Side-chain changes in a minibinder against a DUF86 protein

The binder covered a long, mostly helical surface of its target, a DUF86 domain-containing protein from Gammaproteobacteria. That surface ran from a phenylalanine flanked by arginines, across small and aliphatic residues, to the C-terminus. All structures and binding outcomes here were computer predictions, not measurements.

Target sequence: MTELQRRLQQAPWSRFEQRAAERTLQVLIESCIGLAKHWAKKETGMASNEALTAFNRLVEKGVIDKSTPWRKVIGLRNALVHDYLEVDPVIVHDVIAPDYHQALIEFARSGIKALG

Starting minibinder, 85 residues: MDELVERLRRMSPEELMEYLEQQFERLEEVAPDAIGVYIRLYRFARSLPRELPPDGEGEEVLKEFFIALIEAAAEVIEEAEEEAS

Modelled complex:
Amino acid sequence: MTELQRRLQQAPWSRFEQRAAERTLQVLIESCIGLAKHWAKKETGMASNEALTAFNRLVEKGVIDKSTPWRKVIGLRNALVHDYLEVDPVIVHDVIAPDYHQALIEFARSGIKALG
Amino acid sequence: MDELVERLRRMSPEELMEYLEQQFERLEEVAPDAIGVYIRLYRFARSLPRELPPDGEGEEVLKEFFIALIEAAAEVIEEAEEEAS
């Protein structure tokens, strides 16, 4: 666990920390969605216009497993994109926590290698 | 903002990484409590495969990741500068 993650769990975030956390989460999720579309097209030959379709195709091809709840990850991205929705800071903290964060990172690493 | 993105798309992955490093210097000046959150994603980006075929799909995705992070950092910098004025 990084020192930053420990500090975020122990103290209230400043406005700029909260904003940065939301932006980095959005960037990571959107990058994973874009990667999934490229990767699924390479694996299946078919374009995936919807994010969830891309992840489902990757699961069906057996290149990723079903352990990551991509539907929930995509839902969180949709909430982060809408300016008029307040995203609960606890939810953002939970995603930055090692389990979700690590899953997104490992997906990106695997996909970029596969795209070569 | 569109002009920035078009410039960034013409940069190499190495140039994008350098640009982002300059943004972290600016973040440290204007919004230092935000930089710790961004640094983890930057370190992740640096850990991605660097021996990618030039102009391949992997490099394209890597560049889009850097560009998105640069845009997110620029947004925070702009907001912090507005609040400081």

Each variant was made from the baseline, meaning the best design up to that point, and every mutation was in the binder.

The first variant was R40→E, and its predicted binding was stronger than the starting design's. In helix 3, R40 had hydrogen-bonded to and rested against target H101. Glutamate only grazed that histidine, while binder L48 gained contact with target A108, so removing the arginine may have let the helix settle better. This became the baseline.

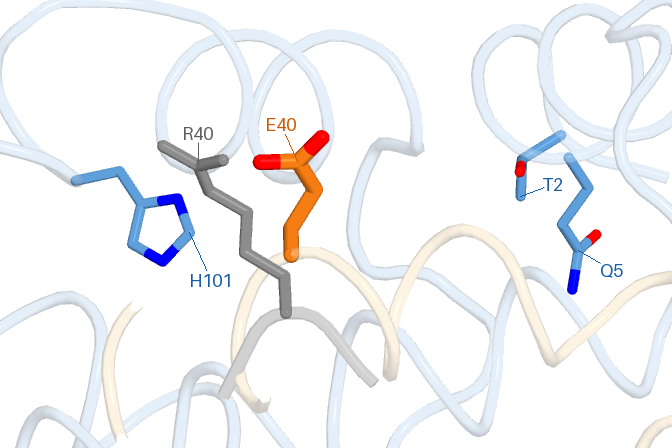
R40→E near target T2, Q5 and H101, with the old side chain gray, the new one orange and target residues blue. Only one of the repeated predictions is pictured each time, with dashes for its possible hydrogen bonds; the description keeps to bonds found in a majority of the models.

The A34→Y + P49→W + E79→V + E83→W variant showed greatly reduced predicted binding. It had no reliable bound structure. The two glutamates had formed salt bridges with target R15, and E79 also with R19, while P49 had touched target R109 and I112. Lost charge pairs or crowding by three large rings could have been responsible.

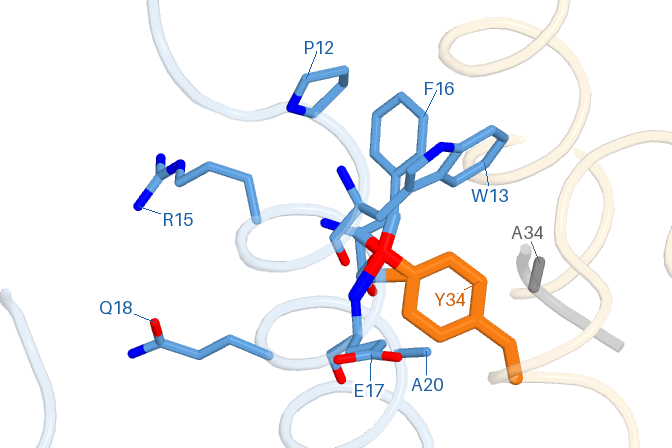
A34→Y near target F16, E17 and A20.

The predicted effect of G58→E + A68→T + V76→L + E83→D on binding was strongly negative. Binder G58 had sat beside target I112, L115 and G116, and A68 against target V27. Larger side chains may not have fitted, but the complex was too uncertain to tell.

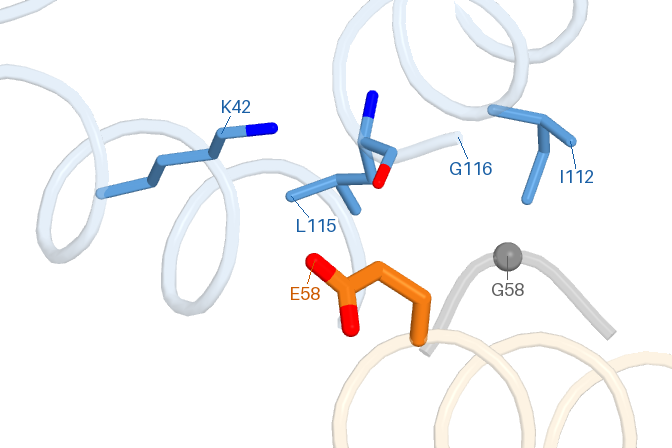
G58→E near target I112, L115 and G116.

Against the baseline, D33→E + Y38→F + V61→M was predicted to bind better. The longer E33 kept a hydrogen bond to target S14 and also reached F16 and E17. F38 covered target A20 and T24 without the hydroxyl, and flexible M61 stayed on target L35 and H38 while trading L115 for G34. All three were carried forward, their separate contributions unknown.

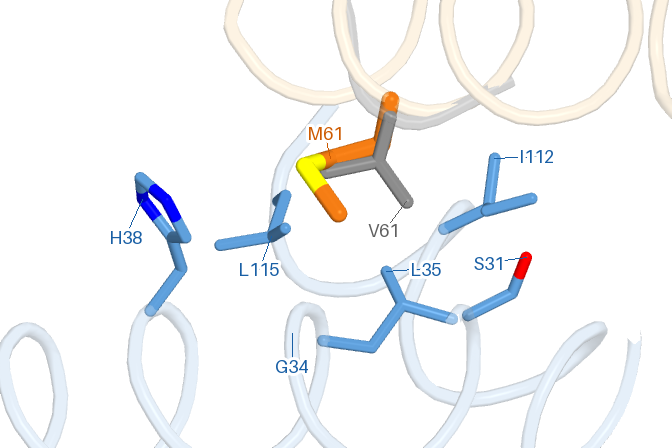
V61→M near target G34, L35, H38 and L115.

Next came L69→M + A80→I + E83→D, whose modelled binding was weaker than the baseline's. M69 largely let go of target V27. I80 and D83 kept their predecessors' partners, but binder A31 lost target F16 and E33 lost target S14, perhaps because the bulkier isoleucine disturbed the fit around F16.

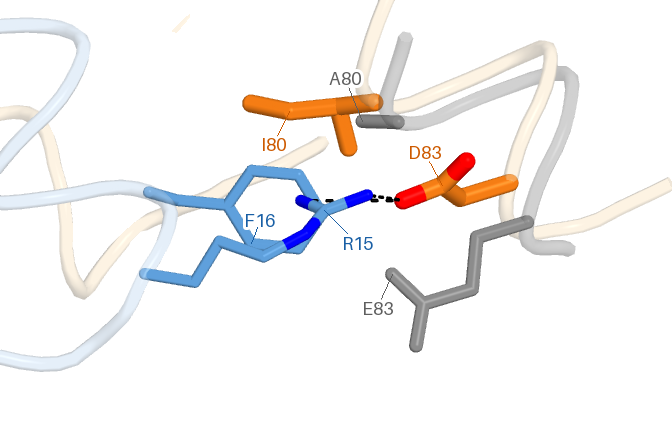
E83→D and A80→I near target R15 and F16.

The F44→H + L52→R + L62→W + A80→L variant showed a steep fall in predicted binding. Binder F44 had lain against target I105, A108 and R109, and L52 against I112. Polar replacements plausibly suited that largely greasy patch poorly, although no dependable structure emerged to show it.

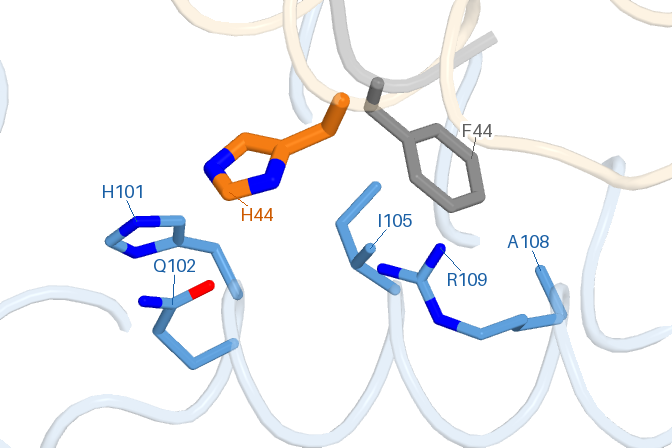
F44→H near target I105, A108 and R109.

The computed effect of E40→G + S47→N + L52→M + E57→I on binding was negative. In this baseline, E40 had touched target H101 and hydrogen-bonded to target T2 and the L4 backbone. Glycine did none of that, N47 lost serine's hydrogen bond to target R109, and binder F65 left target L28 and S31. A new contact between I57 and target H38 apparently did not compensate.

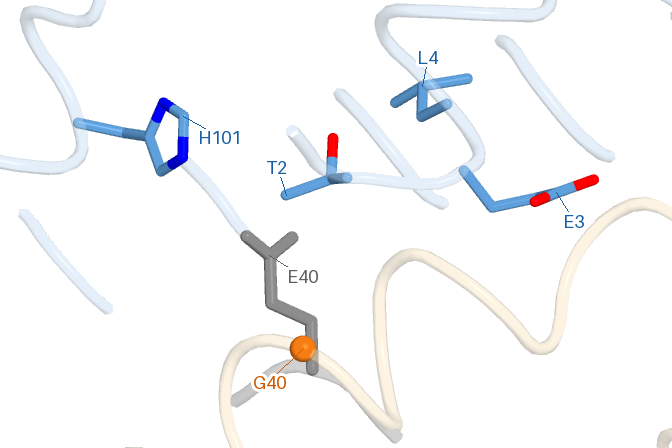
E40→G near target T2, E3, L4 and H101.

Compared with the baseline, E57→A + G58→A + F65→L + L69→N was predicted to bind far worse. The binder could not be placed confidently. F65 and L69 had both covered target V27, with F65 extending to L28 and S31, so a smaller residue and a polar one may have undermined this hydrophobic patch.

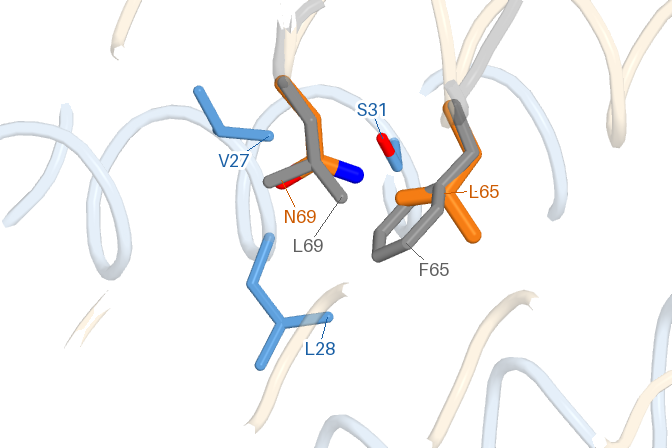
F65→L and L69→N near target V27, L28 and S31.

For A80→E alone, expected binding was much weaker than the baseline's. The alanine's methyl group, on helix 4, had sat against target F16. No trustworthy complex was obtained, but a larger, charged group would probably be costly to bury against that ring.

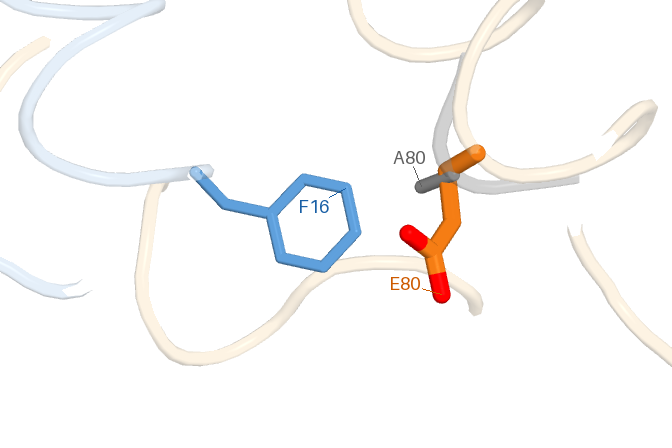
A80→E near target F16.

The P53→F variant showed sharply reduced predicted binding. This loop proline had touched the target's terminal G116. The variant's placement was unresolved, so either lost loop rigidity or added bulk might explain the result.

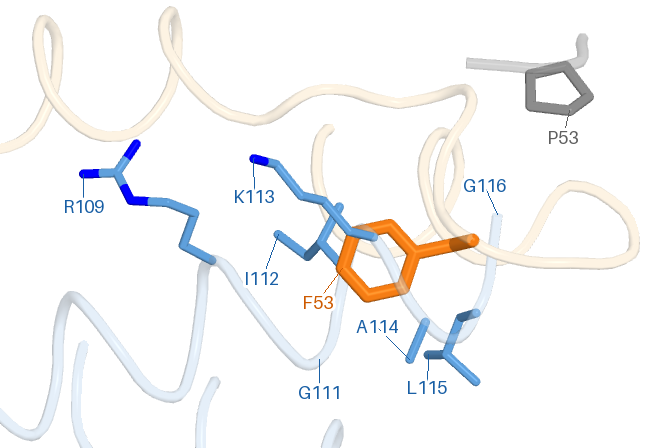
P53→F, laid onto the earlier design's pose, near target I112, K113 and G116.

The predicted effect of E40→K on binding was about neutral. Lysine kept contact with target H101 but dropped the target's N-terminal residues, and binder S47 lost its bond to target R109. Since reversing the charge mattered so little, the earlier gain at this position was unlikely to reflect a need for negative charge. E40 stayed.

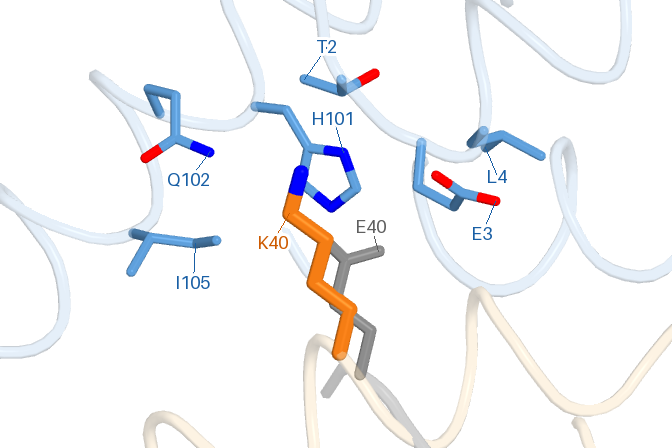
E40→K near target T2, E3, L4 and H101.

Set against the baseline, E83→D was roughly equivalent in modelled binding. The shorter acid still paired with target R15 and touched F16. It was not kept, but it suggested that the two earlier variants containing it had suffered mainly from their other mutations.

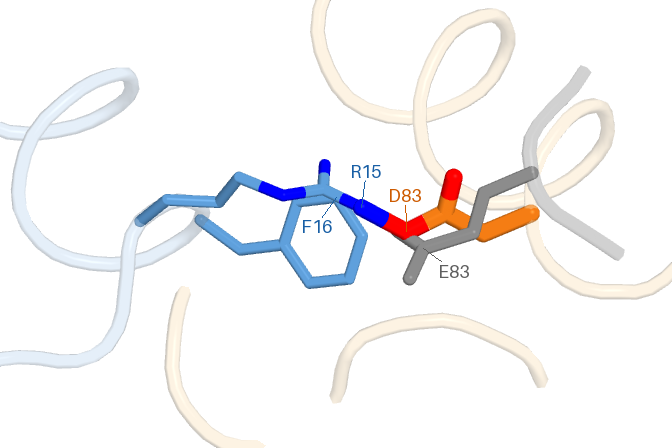
E83→D near target R15 and F16.

With A31→R + E33→Q + L48→V + E75→Y, predicted binding was far weaker than the baseline's. Binder A31 and E33 had bordered target F16, L48 had met target R109 and I112, and E75 had paired with target R23. Crowding F16 and removing that salt bridge were plausible causes, though there was no credible complex to inspect.

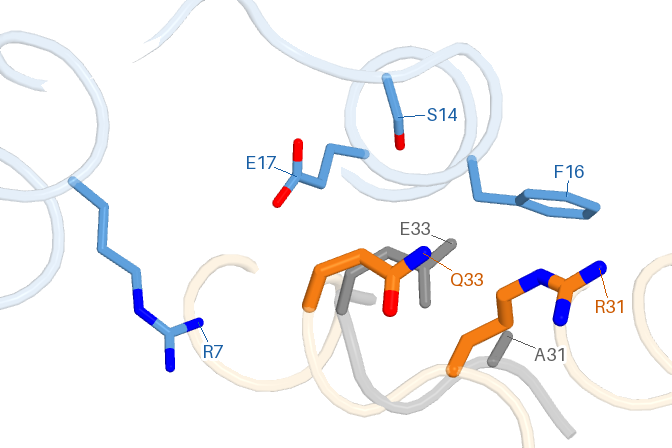
E33→Q and A31→R near target S14, F16 and E17.

The F44→L variant showed essentially unchanged predicted binding. Leucine gave up the ring's packing against target A108 and R109, but held I105 and made a backbone hydrogen bond with R109. An aromatic ring therefore seemed dispensable here, although the baseline retained F44.

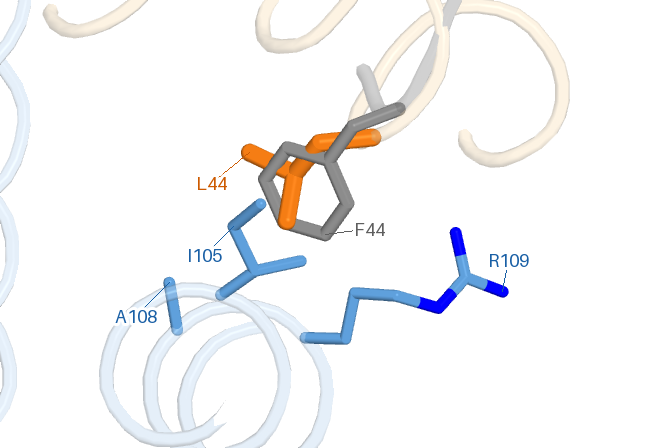
F44→L near target I105, A108 and R109.

The computed effect of V37→P on binding was positive. Proline kept valine's contacts with target A20 and T24 and exchanged L4 for A21. Binder L41 reached target L28, and G58 formed a backbone-to-backbone hydrogen bond with target G116, while S47 lost target R109. Proline usually disrupts helices, but this early in helix 3 it may have adjusted how the binder sat. It joined the baseline.

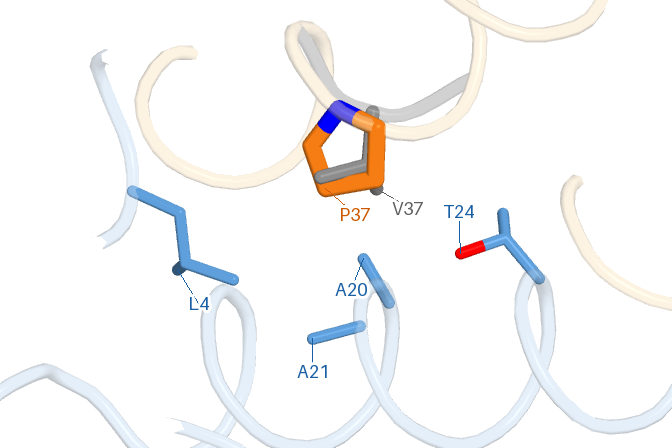
V37→P near target L4, A20, A21 and T24.

Relative to that baseline, L20→M + A34→G + P49→R + A68→R was predicted to bind better. R68 kept target V27 and extended to E30, a complementary charge, though no salt bridge was seen. G34 loosened contact with target F16, and neither M20 nor R49 touched the target consistently. Among other shifts, binder L48 gained target R109 and F65 lost target V27. No mutation could be credited alone, and all four were kept.

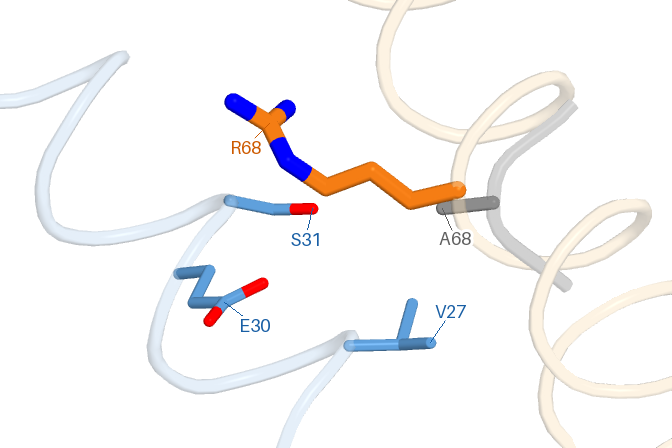
A68→R near target V27, E30 and S31.

That variant was the best overall, with a confidently modelled interface and far better predicted binding than the start. It carried L20→M + D33→E + A34→G + V37→P + Y38→F + R40→E + P49→R + V61→M + A68→R.

Final sequence: MDELVERLRRMSPEELMEYMEQQFERLEEVAPEGIGPFIELYRFARSLRRELPPDGEGEEMLKEFFIRLIEAAAEVIEEAEEEAS

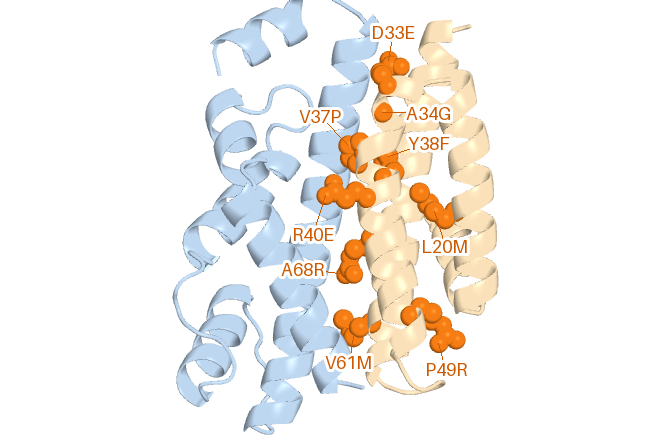
The whole final complex, with the target pale blue, the binder pale orange and side chains that differ from the start as orange spheres.

For this target, the predictions favored a hydrophobic strip along binder helices 3 and 4. P37, F38 and L41 covered the area around target A20 and T24, phenylalanine or leucine at 44 met target I105, and L48 and L52 met target I112. M61 and F65 lay against target L35 and S31, respectively. Charged residues bordered the strip: acids at 75, 79 and 83 faced target R23, R19 and R15, with either acid serving at 83, while E51 paired with target K113 and R68 lay beside target E30.

The predictions also favored small residues at 31, 34 and 80 around target F16, and P53 and G58 at the target's C-terminus. The clearest things to avoid were glutamate at 80 and phenylalanine at 53, each very damaging alone. Polar replacements at 44, 52 and 69 and removal of the helix 4 acids also looked unfavorable, but that evidence came only from combined mutations.